# Substitutions in a minibinder against a ricin B lectin domain

The target is a ricin B lectin domain-containing protein from Gymnopilus junonius.

Target sequence: MSGSNNNNKLFRDIKIIHSVAYSDQVVDLDAIGLTKVQGYHLGHEDPAKGNNNQHWRVDPILPSQDSNLFTLYNVRGNSYAGFEGDANNGKAIQDSLTPTVFEITPKSQGASQYIIKVPHTSSALVLDNGNNGTEIKLAGLNHNDAKQQWTFEDL

Starting binder sequence: MEEKLLDILMKFARKKNPELVKVLIEFSRGNFSEEREEIFKKEYDGLPEEDKPDVMELYEELKKEAEK

Here is the predicted structure of the unmutated complex.
Amino acid sequence: MSGSNNNNKLFRDIKIIHSVAYSDQVVDLDAIGLTKVQGYHLGHEDPAKGNNNQHWRVDPILPSQDSNLFTLYNVRGNSYAGFEGDANNGKAIQDSLTPTVFEITPKSQGASQYIIKVPHTSSALVLDNGNNGTEIKLAGLNHNDAKQQWTFEDL
Amino acid sequence: MEEKLLDILMKFARKKNPELVKVLIEFSRGNFSEEREEIFKKEYDGLPEEDKPDVMELYEELKKEAEK
């Protein structure tokens, strides 16, 4: 049960992914064009009734094992969060036909705040400011930077 | 198995083989079907010969895992 319990918490339900640094901002696929992955304010007080471009399925790629590897599927886009080419810092995250594998782990042992990074790299997802429409991108990993920390709310 | 899976998924994501990547992920989740096997076969047959051994080995490992 140990490994599947961890995966079950991230696997079972559609998630709202909240920025720790900017509490009103969630991970959002821009409804115009369905390409840019950005920070945006939550579109409806009841997330289940609201904007499904803010609805993400966080699925493990090896659910039978204790693994921290996931894909991030967007309900509106019917597509995945990802990026083109190499995982360089500054690379913008966008809608992609090809699933990108992310490593999702607590910022520290037992924390409810998570880091989302590219496996085998020091590149993590960052939201640099709280203005609606700010692109989410890769930045140098820093476990203490709230701008690289995320929480997951079940829908 | 996890490391080999990750290496192959990242390789073919970079090469922009979305259907191969998608179907291998489904297989890693234990989701095999006749339709998905046909997709895998098409994508596999189209790979450069140098890529085929590692992809086939991964497929066989994933299938064994799903049969447990």

Nothing here is measured experimentally: all structures and binding effects are computational predictions.

## Candidate 1: p.Pro18Lys + p.Ile25Val

Problem: Could you tell me whether p.Pro18Lys + p.Ile25Val improves the starting binder's predicted affinity?

Solution: Yes, predicted affinity improves, and both substitutions are carried forward. In binder helix 2, Lys18 keeps proline's contact with target Thr98 and adds a salt bridge to target Glu84. The smaller Val25 still rests against target Pro99 but no longer reaches Ile61. The new charge pair may help, though neither substitution is tested alone.

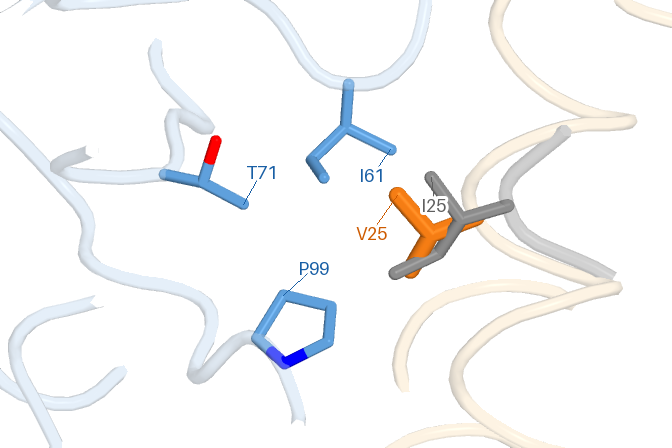
The p.Ile25Val site, with the old side chain gray, the new one orange, and target Ile61, Thr71 and Pro99 blue. These views use one predicted model apiece and draw its polar contacts as dashes; a bond that most other predictions lack is treated as absent in the text.

## Candidate 2: p.Ala13Lys

Problem: The claim is that p.Ala13Lys gives a better predicted binder than the best design so far. Agree or disagree?

Solution: Agree, it is predicted to bind better and is kept. Ala13, in binder helix 1, has no lasting contact with the target. Lysine hydrogen-bonds to the backbone of target Phe83 and lies against Thr100. Its length probably lets it deliver a hydrogen-bond donor to a loop that alanine cannot reach.

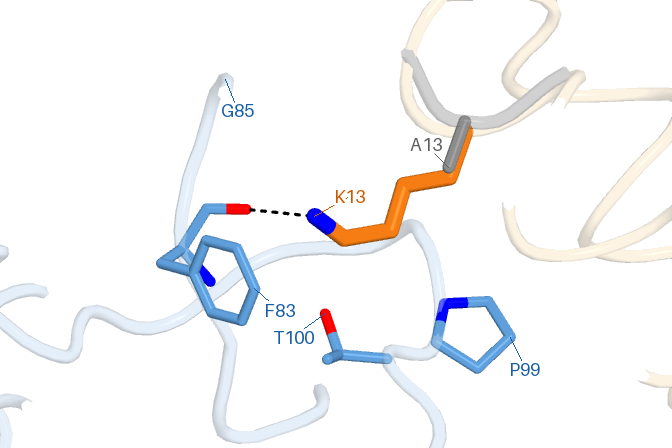
The p.Ala13Lys site with target Phe83, Gly85, Pro99 and Thr100.

## Candidate 3: p.Val21Ile

Problem: Hypothetically, would p.Val21Ile make binding worse or better?

Solution: Neither, by prediction, so Val21 stays. Both side chains, in binder helix 2, sit against target Thr98 and Pro99. Neighboring contacts shift, but the extra carbon finds no new partner.

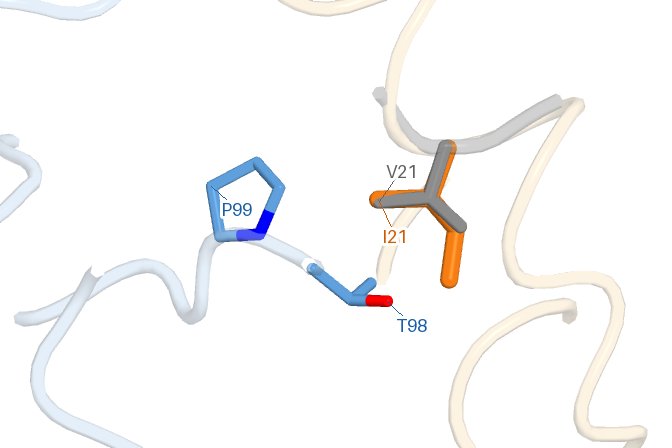
The p.Val21Ile site with target Thr98 and Pro99.

## Candidate 4: p.Arg29Tyr

Problem: Would you tell me whether p.Arg29Tyr improves predicted affinity?

Solution: No, predicted affinity drops sharply, and Arg29 stays. From binder helix 2, arginine hydrogen-bonds to target Thr71 and the backbone of Asp59 and Pro60, while touching Pro63. Tyrosine keeps the Thr71 bond and presses against target Asp59, Pro60 and Ile61, but loses the backbone bonds. A bulky, rigid ring seems to fit poorly against these strands.

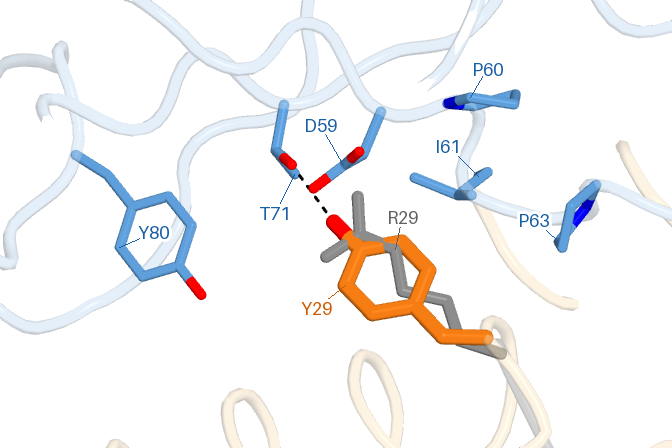
The p.Arg29Tyr site with target Asp59, Pro60, Ile61 and Thr71.

## Candidate 5: p.Ile39Thr

Problem: The p.Ile39Thr variant is claimed to beat the best design so far. Agree or disagree?

Solution: Disagree; predicted binding is about equal, and Ile39 stays. Neither residue at this position in binder helix 3 engages the target consistently, which may be why the added polarity matters little.

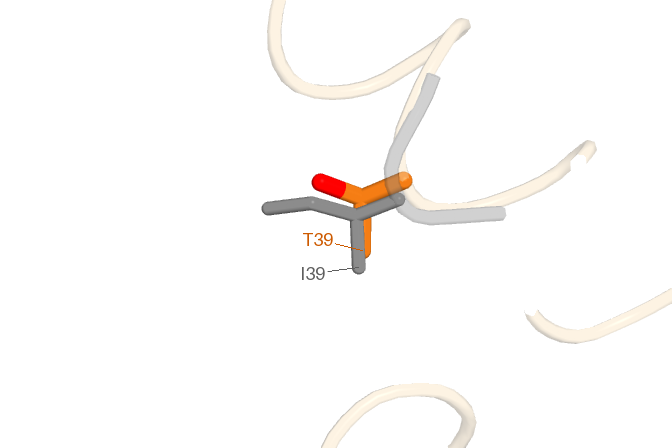
The p.Ile39Thr site, with no target residue close enough to draw.

## Candidate 6: p.Arg29His

Problem: Would p.Arg29His be expected to weaken binding or strengthen it?

Solution: Predicted binding weakens, so histidine is set aside. It bonds to the backbone of target Pro60 and touches Asp59 and Pro63, but lacks arginine's hydrogen bonds to Asp59 and Thr71. Binder Leu6 also loses target His120. As with tyrosine, a ring may be less able to adapt here than a flexible chain.

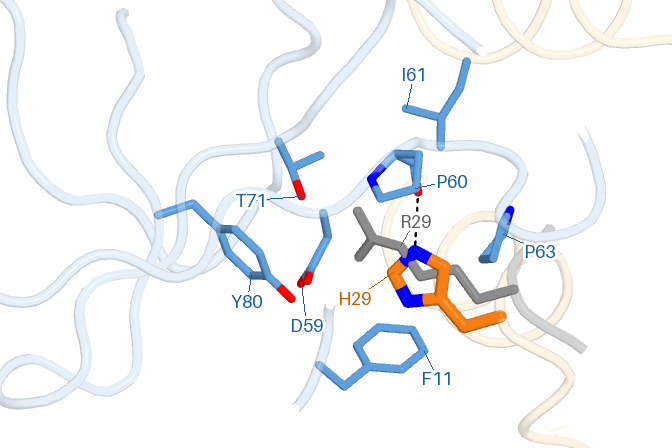
The p.Arg29His site with target Asp59, Pro60, Pro63 and Thr71.

## Candidate 7: p.Arg29Met

Problem: Please tell me whether p.Arg29Met improves computed affinity.

Solution: No, computed affinity is steady, and Arg29 stays. Methionine gives up all of arginine's hydrogen bonds and settles against target Asp59 and Ile61. Among other shifts, binder Ser28 gains a backbone-to-backbone bond with target Leu62, and binder Glu26 and Glu65 bond to target Tyr80 and Gln65, respectively. These gains may compensate, and position 29 apparently does not require a positive charge.

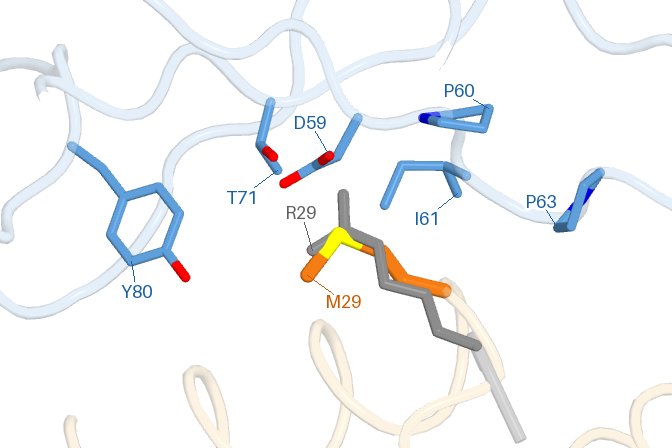
The p.Arg29Met site with target Asp59, Pro60, Ile61 and Thr71.

## Candidate 8: p.Leu5Gln

Problem: Suppose p.Leu5Gln is said to improve on the best design so far. Agree or disagree?

Solution: Disagree; it is predicted to bind far worse, and Leu5 stays. This leucine in binder helix 1 nestles against target Ile61 and Leu62, whereas glutamine retains only Leu62. Binder Arg29 also loses target Pro63, and binder Glu65 loses target Ser64. A polar amide probably suits this hydrophobic patch poorly, loosening the fit along the loop.

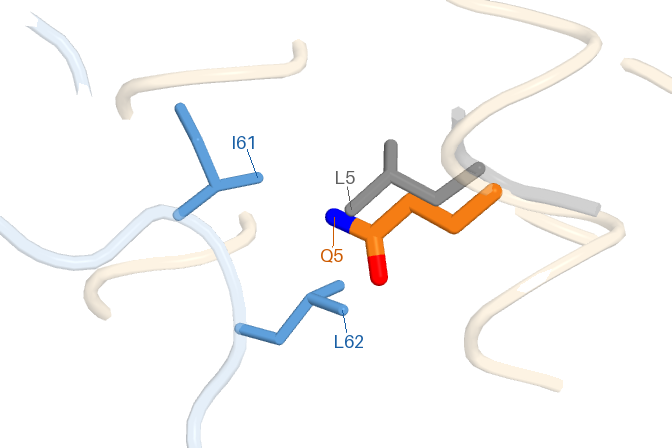
The p.Leu5Gln site with target Ile61 and Leu62.

## Candidate 9: p.Arg14Lys + p.Arg29Glu

Problem: Hypothetically, would p.Arg14Lys + p.Arg29Glu make this binder worse or better?

Solution: Worse in predicted binding, so neither is kept. In binder helix 1, Lys14 only grazes target Asp86, as arginine does. Binder Glu29 bonds to target Thr71 and touches Ile61, but cannot donate arginine's hydrogen bonds to the backbone, and it brings a negative charge near target Asp59. Repulsion is a plausible cause, although the paired substitutions leave that uncertain.

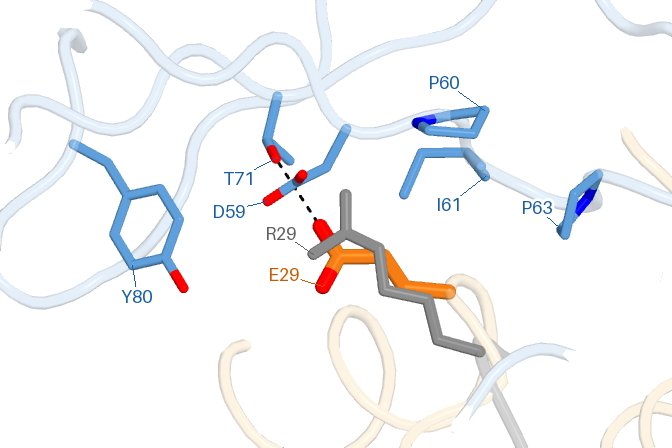
The p.Arg29Glu site with target Asp59, Ile61 and Thr71.

## Candidate 10: p.Arg14Tyr + p.Glu65Arg

Problem: Could you say whether p.Arg14Tyr + p.Glu65Arg raises predicted affinity?

Solution: No, predicted affinity holds level, and neither is adopted. Binder Tyr14 leans on target Gly85 instead of skimming Asp86. In binder helix 4, Arg65 exchanges glutamate's hydrogen bond with target Ser64 for one to the Pro63 backbone, and touches Leu62. The new contacts may simply balance the old.

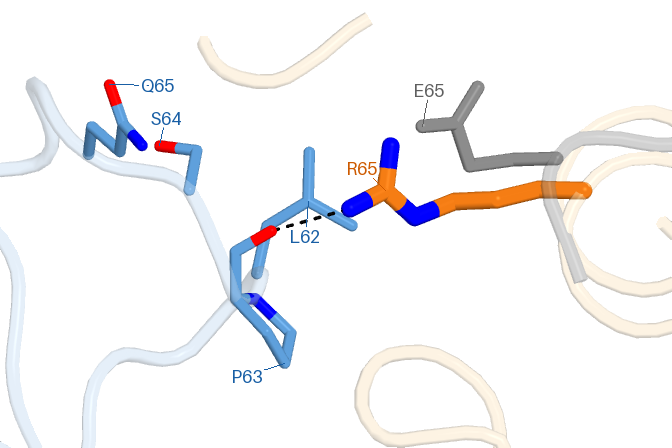
The p.Glu65Arg site with target Leu62, Pro63, Ser64 and Gln65.

## Candidate 11: p.Arg29Gln

Problem: The claim is that p.Arg29Gln outperforms the best design so far. Agree or disagree?

Solution: Agree, it is predicted to bind better and is carried forward. Glutamine keeps the hydrogen bonds to target Thr71 and the Asp59 backbone, and meets Ile61 while releasing Pro60 and Pro63. Binder Ser28 moves its bond from the backbone of target Ile61 to that of Leu62, and binder Glu65 engages target Gln65.

Similar neighboring gains accompany methionine and glutamate, so they cannot be the whole explanation. Glutamine's likely advantage is that it also bonds to both Asp59 and Thr71, with a flexible, uncharged side chain.

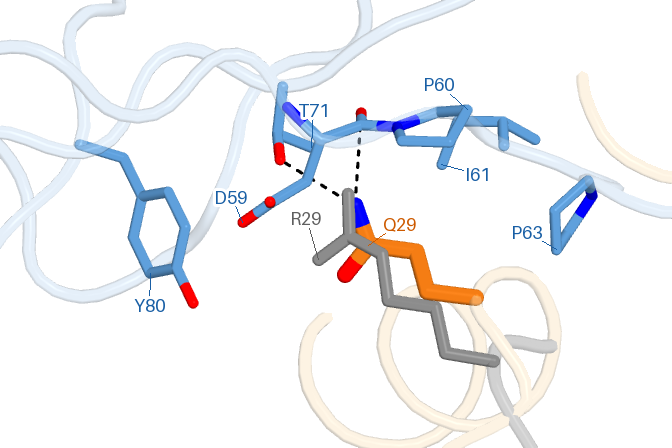
The p.Arg29Gln site with target Asp59, Pro60, Ile61 and Thr71.

## Candidate 12: p.Asp7Asn

Problem: Would p.Asp7Asn make modelled binding worse or better?

Solution: Modelled binding is neither better nor worse, so Asp7 stays. This position in binder helix 1 has no persistent target partner with either residue, so its charge appears to matter little.

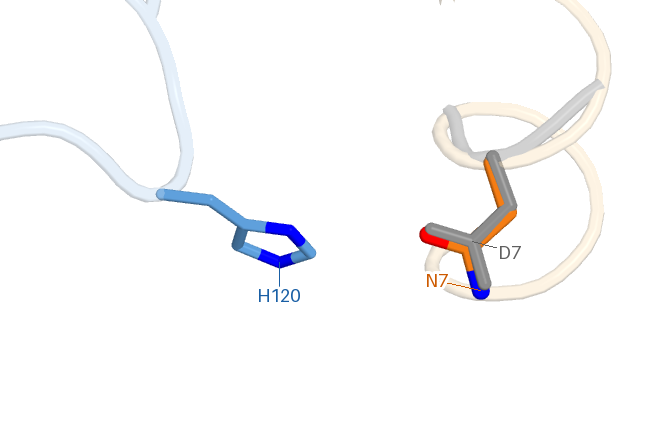
The p.Asp7Asn site with target His120.

## Candidate 13: p.Gln29Asn

Problem: I'd be obliged if you could tell me whether p.Gln29Asn improves predicted affinity.

Solution: No, predicted affinity falls steeply, and Gln29 stays. Asparagine touches target Pro63 but loses the Asp59 and Thr71 bonds and the Ile61 contact. The links from binder Ser28 to target Leu62 and from binder Glu65 to target Gln65 also disappear. The amide is the same but the chain is a carbon shorter, suggesting that reach is critical.

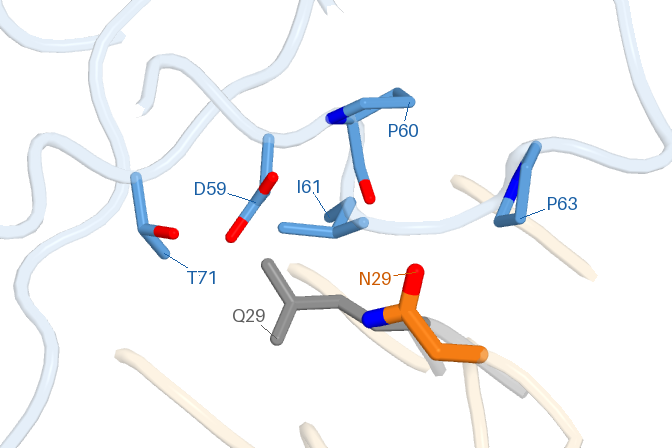
The p.Gln29Asn site with target Asp59, Ile61, Pro63 and Thr71.

## Candidate 14: p.Glu19Ile + p.Gly46Lys

Problem: The p.Glu19Ile + p.Gly46Lys variant is said to surpass the best design so far. Agree or disagree?

Solution: Disagree; computed binding is about equal, and neither is kept. Binder positions 19 and 46, in helices 2 and 3, make no sustained target contact before or after. The salt bridge from binder Lys18 to target Glu84, which comes and goes between models, reappears without a clear benefit.

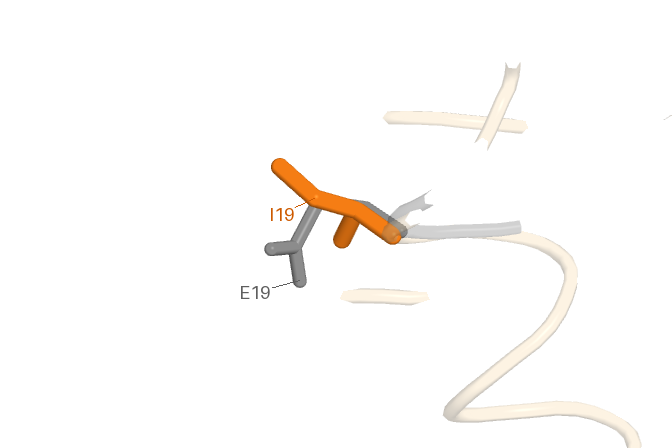
The p.Glu19Ile site, with no target residue near enough to show.

## Candidate 15: p.Val25Thr

Problem: Hypothetically, would p.Val25Thr leave binding worse or better?

Solution: Worse, by prediction, so Val25 stays. Both residues touch target Pro99 from binder helix 2, and the unchanged contacts do not explain the drop. Possibly threonine's hydroxyl is unwelcome beside the nonpolar proline ring.

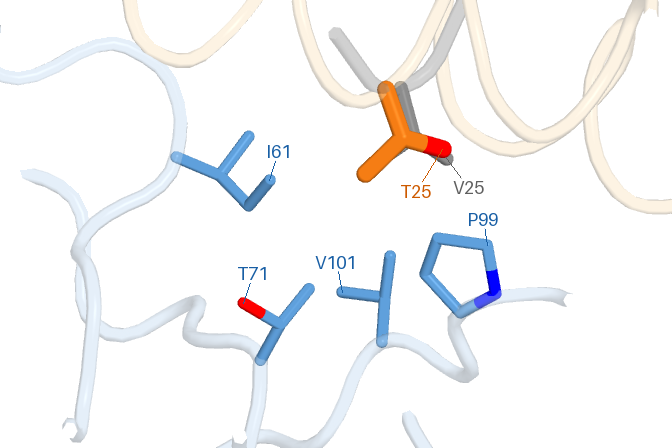
The p.Val25Thr site with target Ile61, Thr71, Pro99 and Val101.

## Candidate 16: p.Glu2Asp + p.Lys13Arg

Problem: Can you tell me whether p.Glu2Asp + p.Lys13Arg improves computed affinity?

Solution: No, computed affinity is steady, and neither is adopted. In binder helix 1, the shorter Asp2 loses glutamate's hydrogen bond to target Ser67 and only brushes Leu62, Gln65 and Leu69. Binder Arg13 keeps the bond to the target Phe83 backbone and adds one to Thr100. Loss and gain may cancel, or both may be small.

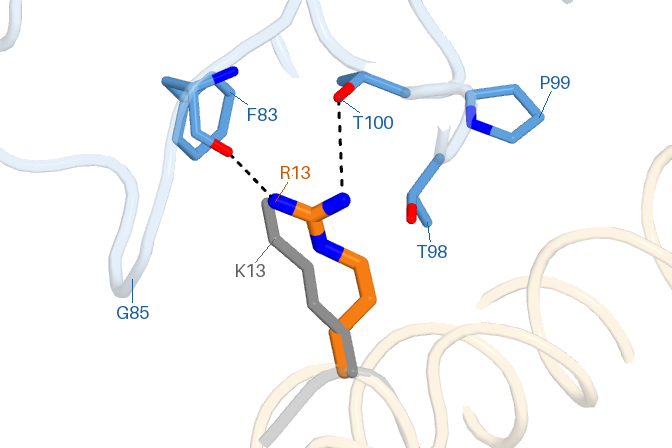
The p.Lys13Arg site with target Phe83, Gly85 and Thr100.

## Candidate 17: p.Met10Leu

Problem: The claim is that p.Met10Leu improves on the best design so far. Agree or disagree?

Solution: Agree, it is predicted to bind better and is kept. Neither residue at this position in binder helix 1 holds a contact with the target. Nearby, however, binder Lys13 gains a hydrogen bond to the backbone of target Gly85, and binder Arg14 forms a salt bridge with target Asp86. Leucine may act indirectly, adjusting how the helix meets that loop.

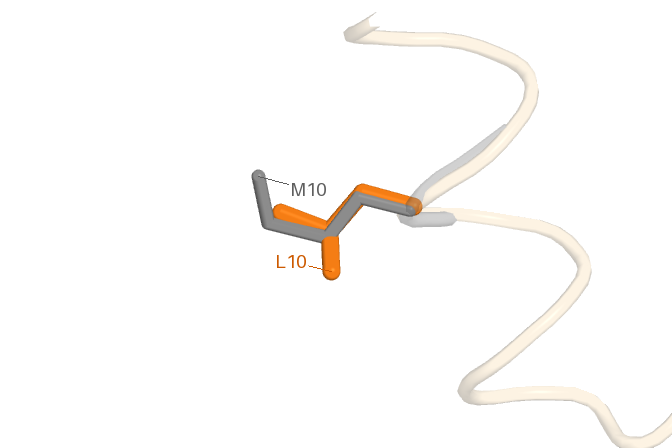
The p.Met10Leu site, with no target residue close enough to appear.

## Candidate 18: p.Lys13His

Problem: Would p.Lys13His be expected to make binding worse or better?

Solution: Much worse, by prediction, so Lys13 stays. Histidine scarcely reaches target Phe83 and Gly85 and loses lysine's bonds to their backbone. The salt bridge from binder Arg14 to target Asp86 goes too, as does binder Leu6's contact with target Val101. A short, mostly neutral ring apparently cannot replace a long, positively charged donor here.

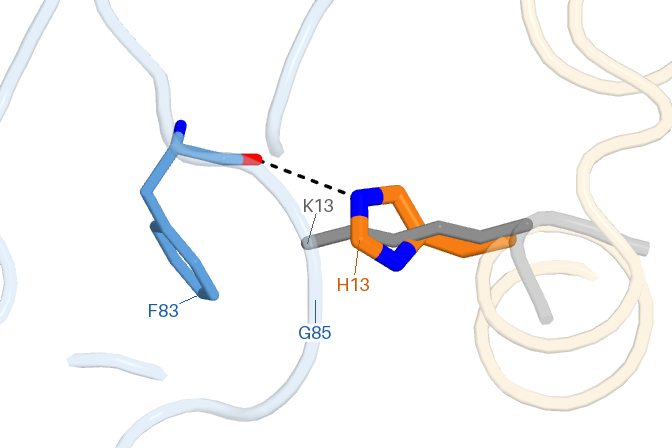
The p.Lys13His site with target Phe83 and Gly85.

## The resulting design

The best design overall is candidate 17, which carries p.Met10Leu + p.Ala13Lys + p.Pro18Lys + p.Ile25Val + p.Arg29Gln. It is predicted to bind far better than the starting binder, and its interface is modelled with confidence.

Final binder sequence: MEEKLLDILLKFKRKKNKELVKVLVEFSQGNFSEEREEIFKKEYDGLPEEDKPDVMELYEELKKEAEK

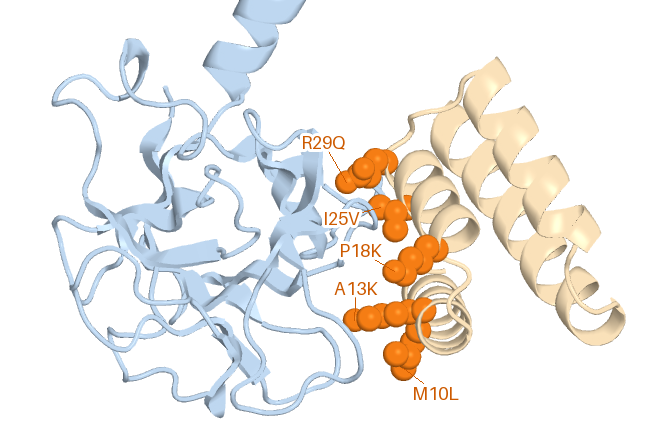
The whole final complex, with the target pale blue, the binder pale orange, and side chains that differ from the start as orange spheres.

## What this target wants from a binder

At binder position 29, facing target Asp59, Ile61 and Thr71, the predictions favor a long, flexible side chain. Glutamine does best, with arginine and methionine behind it. Rings and the shorter asparagine fare poorly, and a negative charge is suspect, though tested only alongside another substitution.

Along the target loop from Phe83 to Asp86, they favor long, positively charged binder residues: Lys13 for the backbone, Arg14 for Asp86 and Lys18 for Glu84. The evidence is clearest at position 13, where lysine beats alanine and histidine, and arginine appears tolerable. Binder Leu10 seems to support this arrangement indirectly.

The predictions also favor nonpolar side chains against nonpolar target surfaces, with binder Leu5 on target Leu62 and binder Val25 on target Pro99. The polar replacements tried at these positions are best avoided. Binder Leu6 lies against target Leu69, Val101, Pro119 and His120, while binder Glu2, Glu3, Ser28 and Glu65 supply further hydrogen bonds, though none of these is varied alone. The substitutions at binder positions 7, 19, 39 and 46, which lack target partners, offer no predicted gain.